Sequence changes in a minibinder against a Rathayibacter protein

The target is a phosphoribosyltransferase domain-containing protein from Rathayibacter.

Target sequence: MSDPHDLRRRLVRAHGDSRDRTDGYASADVTGWWRDPGLLAALGPGLSALFADEEVTVVLGPQTRGTPLAALVALHRGAGLVEARKASAPVEDGVDWWESALPRDYRDDPIHFRVRRAVLAPGDRVLLVDDWIETGTQAAACRRLVALAGAEWVGAAVVVDGLEDDARRSDLRVRSLLRDAEL

Starting binder sequence: MKYKSKDGEVEVDIDENNIVTLKVKFDGEKPKTVKLKGDLEKIEKLSKEGYAVEPIRAEDFTIAFVYEDDKLTAYIVPENGGQEKVVALR

Structure prediction before any mutation:
């Protein structure tokens, strides 16, 4: 159960089984990881171990798929949990929130990430947790929120690292259980 | 050295003595000028290495510095919740 090779092998197998049912179209669909109680129980400790060398006071989970994983890691570490909320419009009353806009996608409007100002403070050491990182734009937005709060960015612990850019991986301090090529 | 945001609403000038002058204009408000003394090379190094860099907290806005995409960027956020301003510094 504490063997990192066993966790990685089981994640790959569960993902492969899900892809077989969907003809591969849902390669980023990770519901099989959630549905398996043994995998679910192992994900918190497994992701936490990626940053075992670092003190963490807050685990930050981007909405929506990052939040369950962040809760598992926070529980394992004895750390606090913060959710980065995502919205299609800027916040109307911004005095309670730190907010950062993502670059535009193929639509006209940017995506906004935000956290309540009261839940992050100087002295916090923040670990981002998510299931999959591709471009890194969500993680970068979260890092900007952490900077606005005056807290420290520890890094990003993800199940699958799909970044093509090693510099982006280094800048965000991404560590992962798997690279996407292993799937 | 002089830097400008894409929308032209933030200008940054850094003189020989590391005095940083920021001129910031938010929608519907007169431009505001803030002066501070800051070692941008030190700020860049700390941000690049992941250490907390204390944000500048003015009455009307907060400025955070983040090293990303091989440059130091300032994010200027109004305290009333308006649109943030972004300027690349180094």
């Amino acid at each position: 159960m504490s063997d990192p090779h066993d966790l990685r092998r089981r994640l790959v197998r569960a993902h492969g089984d899900s892809r077989d049912r969907t003809d591969g179209y849902a390669s980023a669909d990770v519901t099989g990881w959630w549905r398996d109680p043994g995998l679910l129980a192992a994900l918190g400790p497994g992701l936490s171990a990626l940053f075992a060398d670092e003190e963490v006071t807050v685990v930050l989970g981007p909405q929506t798929r990052g939040t369950p994983l962040a809760a598992l890691v926070a529980l394992h570490r004895g750390a606090g949990l913060v959710e980065a909320r995502k919205a299609s419009a800027p916040v109307e009353d911004g005095v309670d929130w730190w907010e950062s806009a993502l670059p535009r996608d193929y639509r006209d409007d940017p995506i906004h990430f935000r956290v309540r100002r009261a839940v992050l403070a100087p002295g916090d050491r923040v670990l981002l947790v998510d299931d999959w990182i591709e471009t890194g734009t969500q993680a970068a937005a979260c890092r900007r929120l952490v900077a606005l709060a005056g807290a420290e960015w520890v890094g990003a612990a993800v199940v699958v690292d799909g970044l093509e850019d090693d510099a982006r991986r280094s800048d965000l301090r991404v560590r992962s259980l798997l690279r996407d090529a292993e799937l | 050295m002089k830097y400008k945001s894409k929308d032209g609403e933030v200008e940054v000038d850094i003189d020989e003595n590391n005095i940083v002058t920021l001129k910031v204009k938010f929608d519907g408000e007169k431009p505001k000028t803030v002066k501070l003394k800051g070692d941008l090379e030190k700020i860049e190094k700390l941000s690049k290495e992941g250490y907390a860099v204390e944000p500048i907290r003015a009455e009307d806005f907060t400025i955070a510095f983040v090293y990303e995409d091989d440059k130091l960027t300032a994010y200027i956020v109004p305290e009333n919740g308006g649109q943030e301003k972004v300027v690349a510094l180094r």

Nothing here is measured in an assay: all structures and effects on binding are computed predictions.

1. With D69P, predicted engagement of the target falls sharply relative to the parent, meaning the best design so far. The binder's loop residue D69 forms a salt bridge with target R168, whereas the mutant cannot be placed reliably on the target. Proline removes the charge and restricts the backbone, and either could be responsible. The starting binder remains the parent.

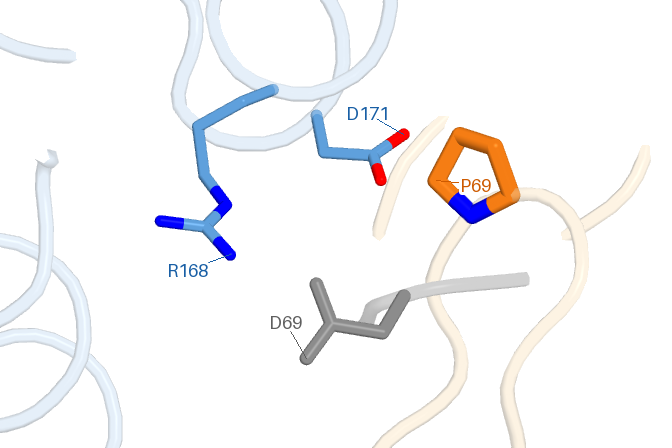
D69P overlaid on the parent's pose near target R168 and D171, with the old side chain gray, the new one orange and target residues blue. These views use one predicted model apiece and draw its polar contacts as dashes; the discussion ignores those that don't recur across predictions.

2. The mutant combining R57K, V66I and E84G is predicted to bind far worse. In the parent, strand residue R57 hydrogen-bonds to the backbone of target L148, V66 on the next strand rests against target R143 and R144, and loop residue E84 meets target S100. The mutant has no dependable pose, so the harmful change cannot be identified. None is kept.

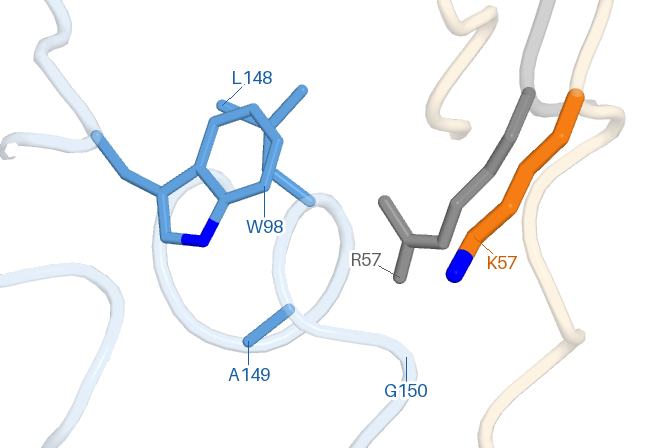
R57K overlaid on the parent's pose beside target W98, L148, A149 and G150.

3. With Y51K present, the binder's modelled hold tightens greatly. The loop tyrosine only grazes target E152, while lysine forms a salt bridge with it. That pairing appears to outweigh the cost of approaching the target's positively charged R125. This mutant becomes the parent.

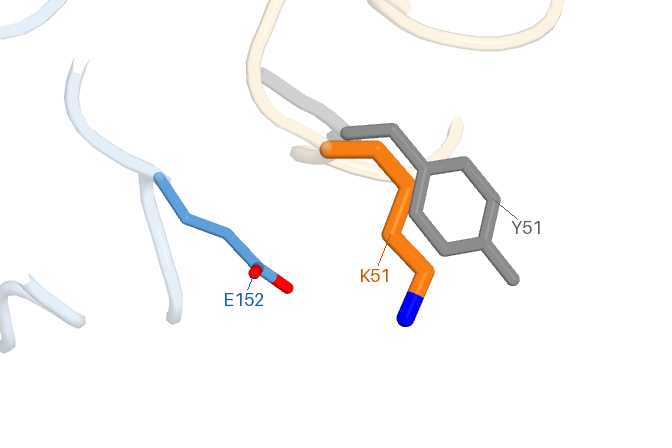
Y51K beside target E152.

4. Compared with this parent, E84Y is much worse in predicted binding. The loop glutamate only brushes target S100 and A101, yet the mutant finds no convincing placement. An aromatic ring may be hard to accommodate here, though such light contacts do not explain the size of the loss. E84 stays.

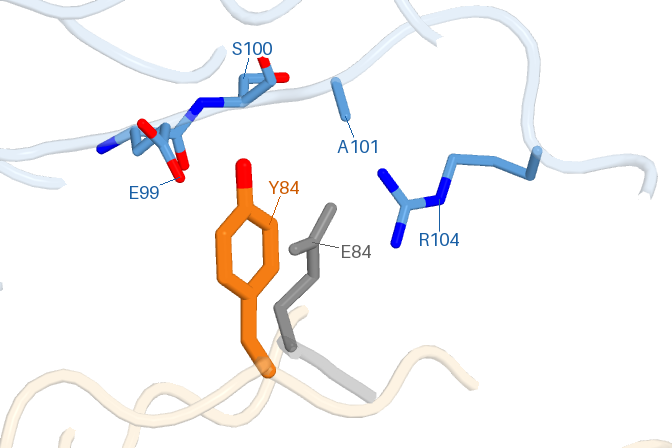
E84Y overlaid on the parent's pose near target E99, S100, A101 and R104.

5. Introducing F65Y, T73Q and V86Y, all on strands, raises predicted affinity. Where V86 has no lasting contact, Y86 lies against target R104 and R144 and hydrogen-bonds to R144. Binder Q73 now just reaches target R104, and position 65 skims target A147 as before. Elsewhere, binder E68 and D69 gain salt bridges to R104, while D70 approaches the like-charged target D171. Binder S47 and V66 lose contact with target R143, and D69 gives up target R168. Y86 is a plausible contributor, but its effect is not isolated. All three changes carry forward.

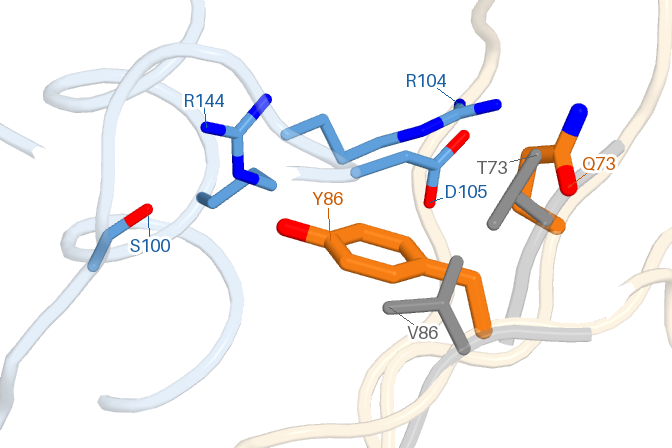
V86Y and T73Q with target S100, R104, D105 and R144.

6. Given K6E, S47V and A58V, the binder is expected to bind better. These positions lie in a loop, a helix and a strand, respectively, and none contacts the target consistently before or after. The benefit may be indirect, as binder P55 gains packing against target L148 and Q73 gains a hydrogen bond to target R104. This mutant becomes the parent.

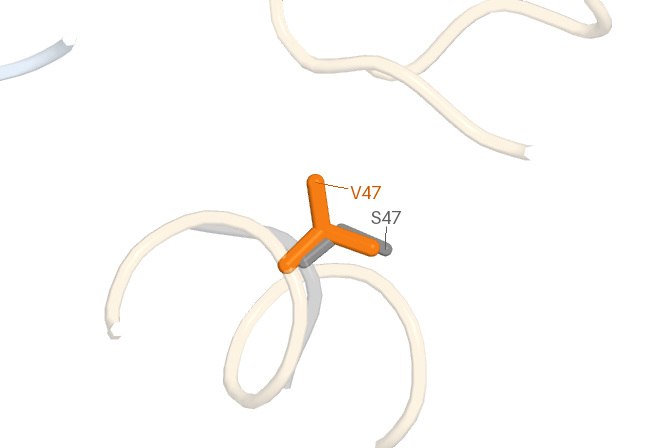
S47V, with no target residue near enough to draw.

7. Predicted engagement by the mutant carrying K37T, A52I and V77T drops steeply, with no reliable pose. In the parent, loop residue K37 makes no regular contact, loop residue A52 sits against target A151 and E152, and strand residue V77 meets target L148. Isoleucine might crowd the loop, or polar threonine might suit the leucine poorly. The parent is retained.

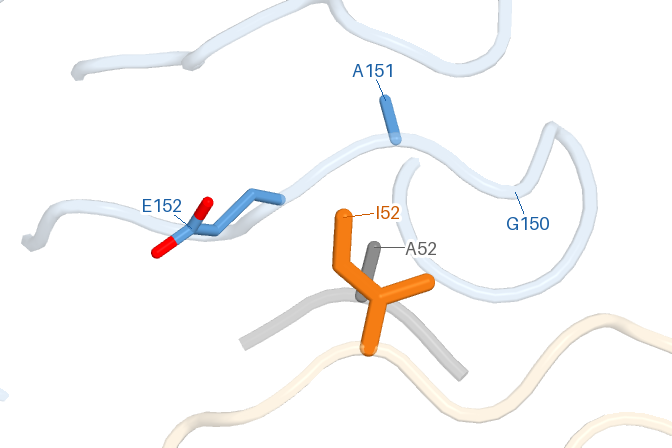
A52I beside target G150, A151 and E152.

8. On reverting one change with V58A, predicted binding holds about steady. Neither side chain at this strand position has a stable target contact. This suggests that the gain in mutant 6 owes more to K6E, S47V or both. The parent keeps V58.

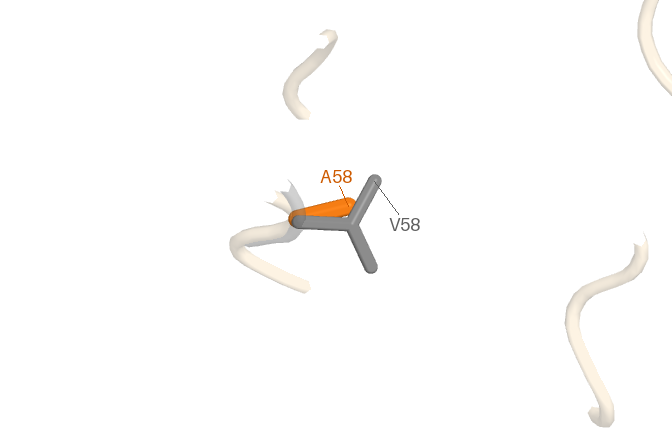
V58A, with no target residue within drawing range.

9. With D69K in place, the modelled hold loosens greatly. The parent's loop aspartate only brushes target R104, while the mutant adopts a different pose with lysine near the positive target R173. Both proline and lysine fare badly here, so aspartate's charge or its influence on loop shape may matter even without a firm salt bridge. D69 stays.

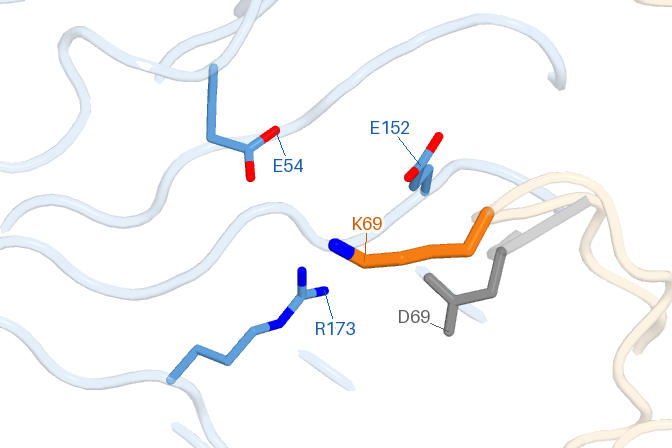
D69K near target E54, E152 and R173, with the parent overlaid on the mutant's pose.

10. Set against the parent, the mutant with R57K, Y75F and Y86S has weaker predicted binding. All three changes are on strands. K57 loses arginine's hydrogen bond to the backbone of target L148 and most of its packing on target W98. F75 lies against target R144, A147 and L148 but lacks the hydroxyl that bonds to target S100 and the E99 backbone. S86 hardly reaches R144. Binder E68 and Q73 also lose their bonds to target R104, and A52 parts from target E152. New contacts from D69 to target R168 and from E84 to S100 apparently cannot compensate. The changes are dropped.

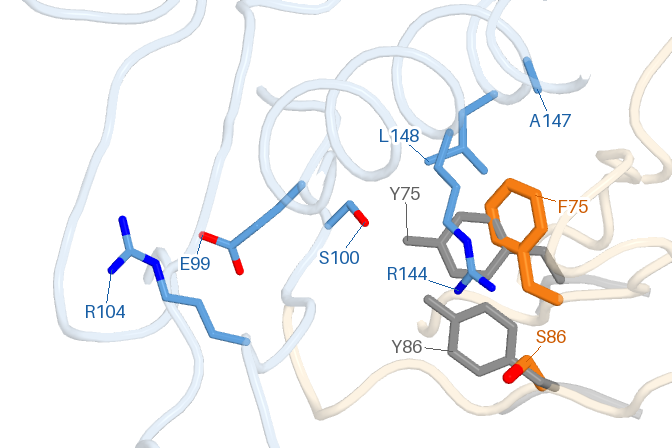
Y75F and Y86S with target E99, S100, R104, R144, A147 and L148.

11. Introducing Q83F, E84S and Y86V lowers computed affinity. In the binder's loop, F83 trades target Y106 for P90, L102, P103 and H112, while S84 loses Y106 but bonds backbone to backbone with target A101. On the strand, V86 meets Y106 in place of target R104 and R144. The backbone hydrogen bond to target R143 shifts from binder Y67 to V47. E68 and Q73 again lose their bonds to R104, hinting that Y86 helps organize that network. The parent stands.

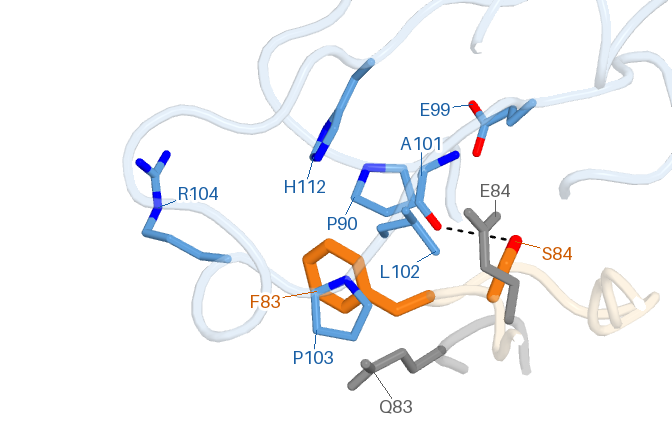
Q83F and E84S with target residues including P90, A101, L102, P103 and H112.

12. If the binder receives P55N, A64I and E84R, it is expected to bind far worse, and no trustworthy pose emerges. The parent's loop residue P55 and strand residue A64 both contact target L148, along with G150 and A147, respectively. Loop residue E84 bonds to the backbone of target A101 and leans on target Y106. Added polarity, extra bulk or reversed charge could each upset these contacts. None of the changes is kept.

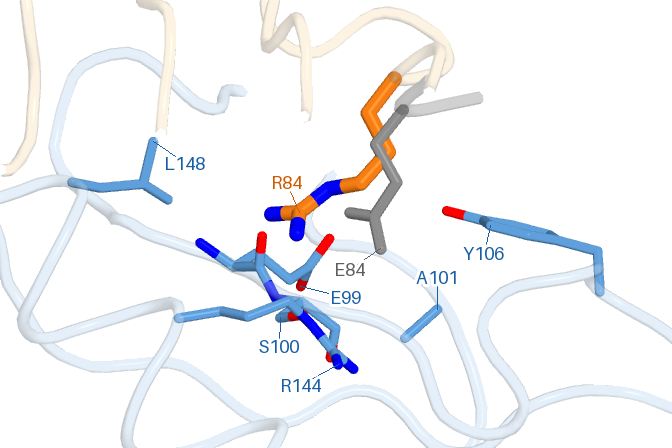
E84R overlaid on the parent's pose near target residues including S100, A101, Y106 and R144.

13. With the strand changes R57T, A64M and E68I, predicted engagement weakens severely, leaving the pose unresolved. Isoleucine cannot reproduce E68's salt bridges to target R104 and R144. Threonine may fall short of R57's reach to target W98 and L148, and methionine may overfill A64's place against target A147 and L148. These effects cannot be separated, and the parent is unchanged.

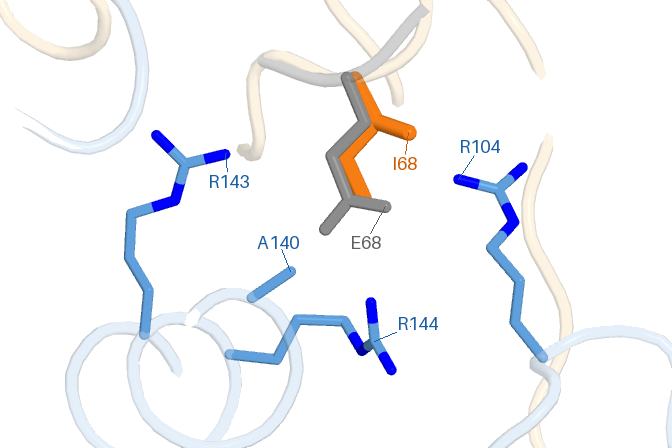
E68I overlaid on the parent's pose beside target R104, A140, R143 and R144.

14. For the mutant with A52I, Q73F and Y86Q, modelled binding deteriorates greatly. In the loop, I52 keeps contact with target E152 but loses A151. On the strands, F73 and Q86 only graze target R104, giving up the hydrogen bonds to R104 and R144, respectively. Binder P55 and T62 also leave target L148, although D69 regains its salt bridge to target R168. The damage seems spread across several patches, and the mutant is set aside.

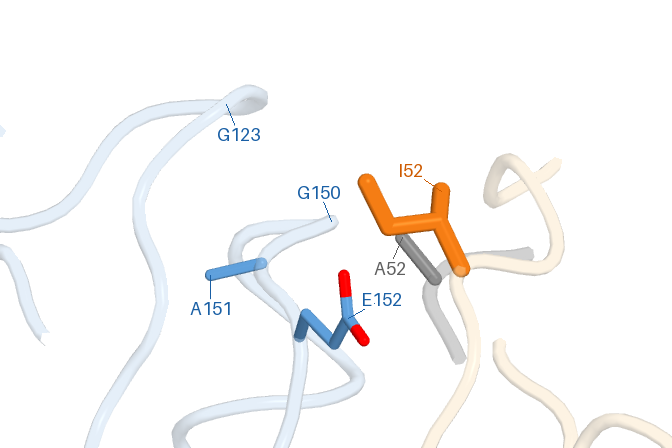
A52I with target G123, G150, A151 and E152.

15. With P55F present, the predicted hold slackens drastically. The parent's loop proline fits against target L148 and G150, while the mutant has no credible placement. Phenylalanine may be too large for this spot, or the loop may need proline's rigidity. P55 stays.

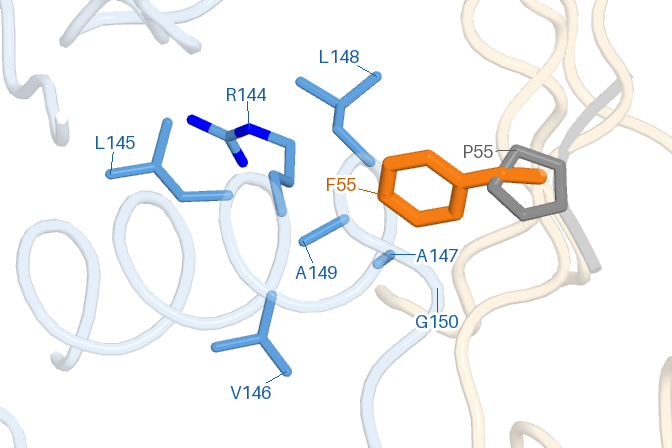
P55F overlaid on the parent's pose beside target residues R144 through G150.

The best design overall is mutant 6, which carries K6E, S47V, Y51K, A58V, F65Y, T73Q and V86Y and is predicted to bind far better than the start.

Final binder sequence: MKYKSEDGEVEVDIDENNIVTLKVKFDGEKPKTVKLKGDLEKIEKLVKEGKAVEPIRVEDFTIAYVYEDDKLQAYIVPENGGQEKYVALR

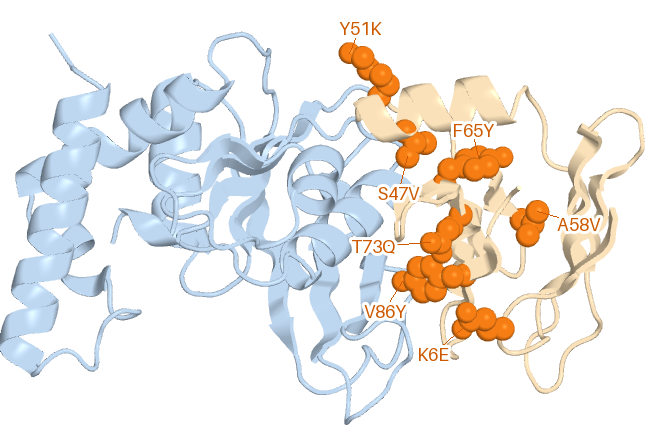
The final complex, with the target pale blue, the binder pale orange and side chains that differ from the start as orange spheres.

Against this target, the predictions favor compact side chains around A147, L148 and G150, supplied by binder P55, T62, A64 and V77, with R57 reaching the L148 backbone. Next to the target's E152, they favor a positive lysine at binder position 51 and a small alanine at 52. The target's R104 and R144 appear best served by an acid at binder position 68, a hydrogen-bonding glutamine at 73 and a tyrosine at 86. Binder Y75 likewise combines packing with hydrogen bonds, to target E99 and S100.

The predictions disfavor phenylalanine at binder position 55, proline or lysine in place of D69, and tyrosine in place of E84. These cautions and the preference for K51 rest on single changes. The other preferences are less certain, because they come from modelled contacts and from changes made in groups.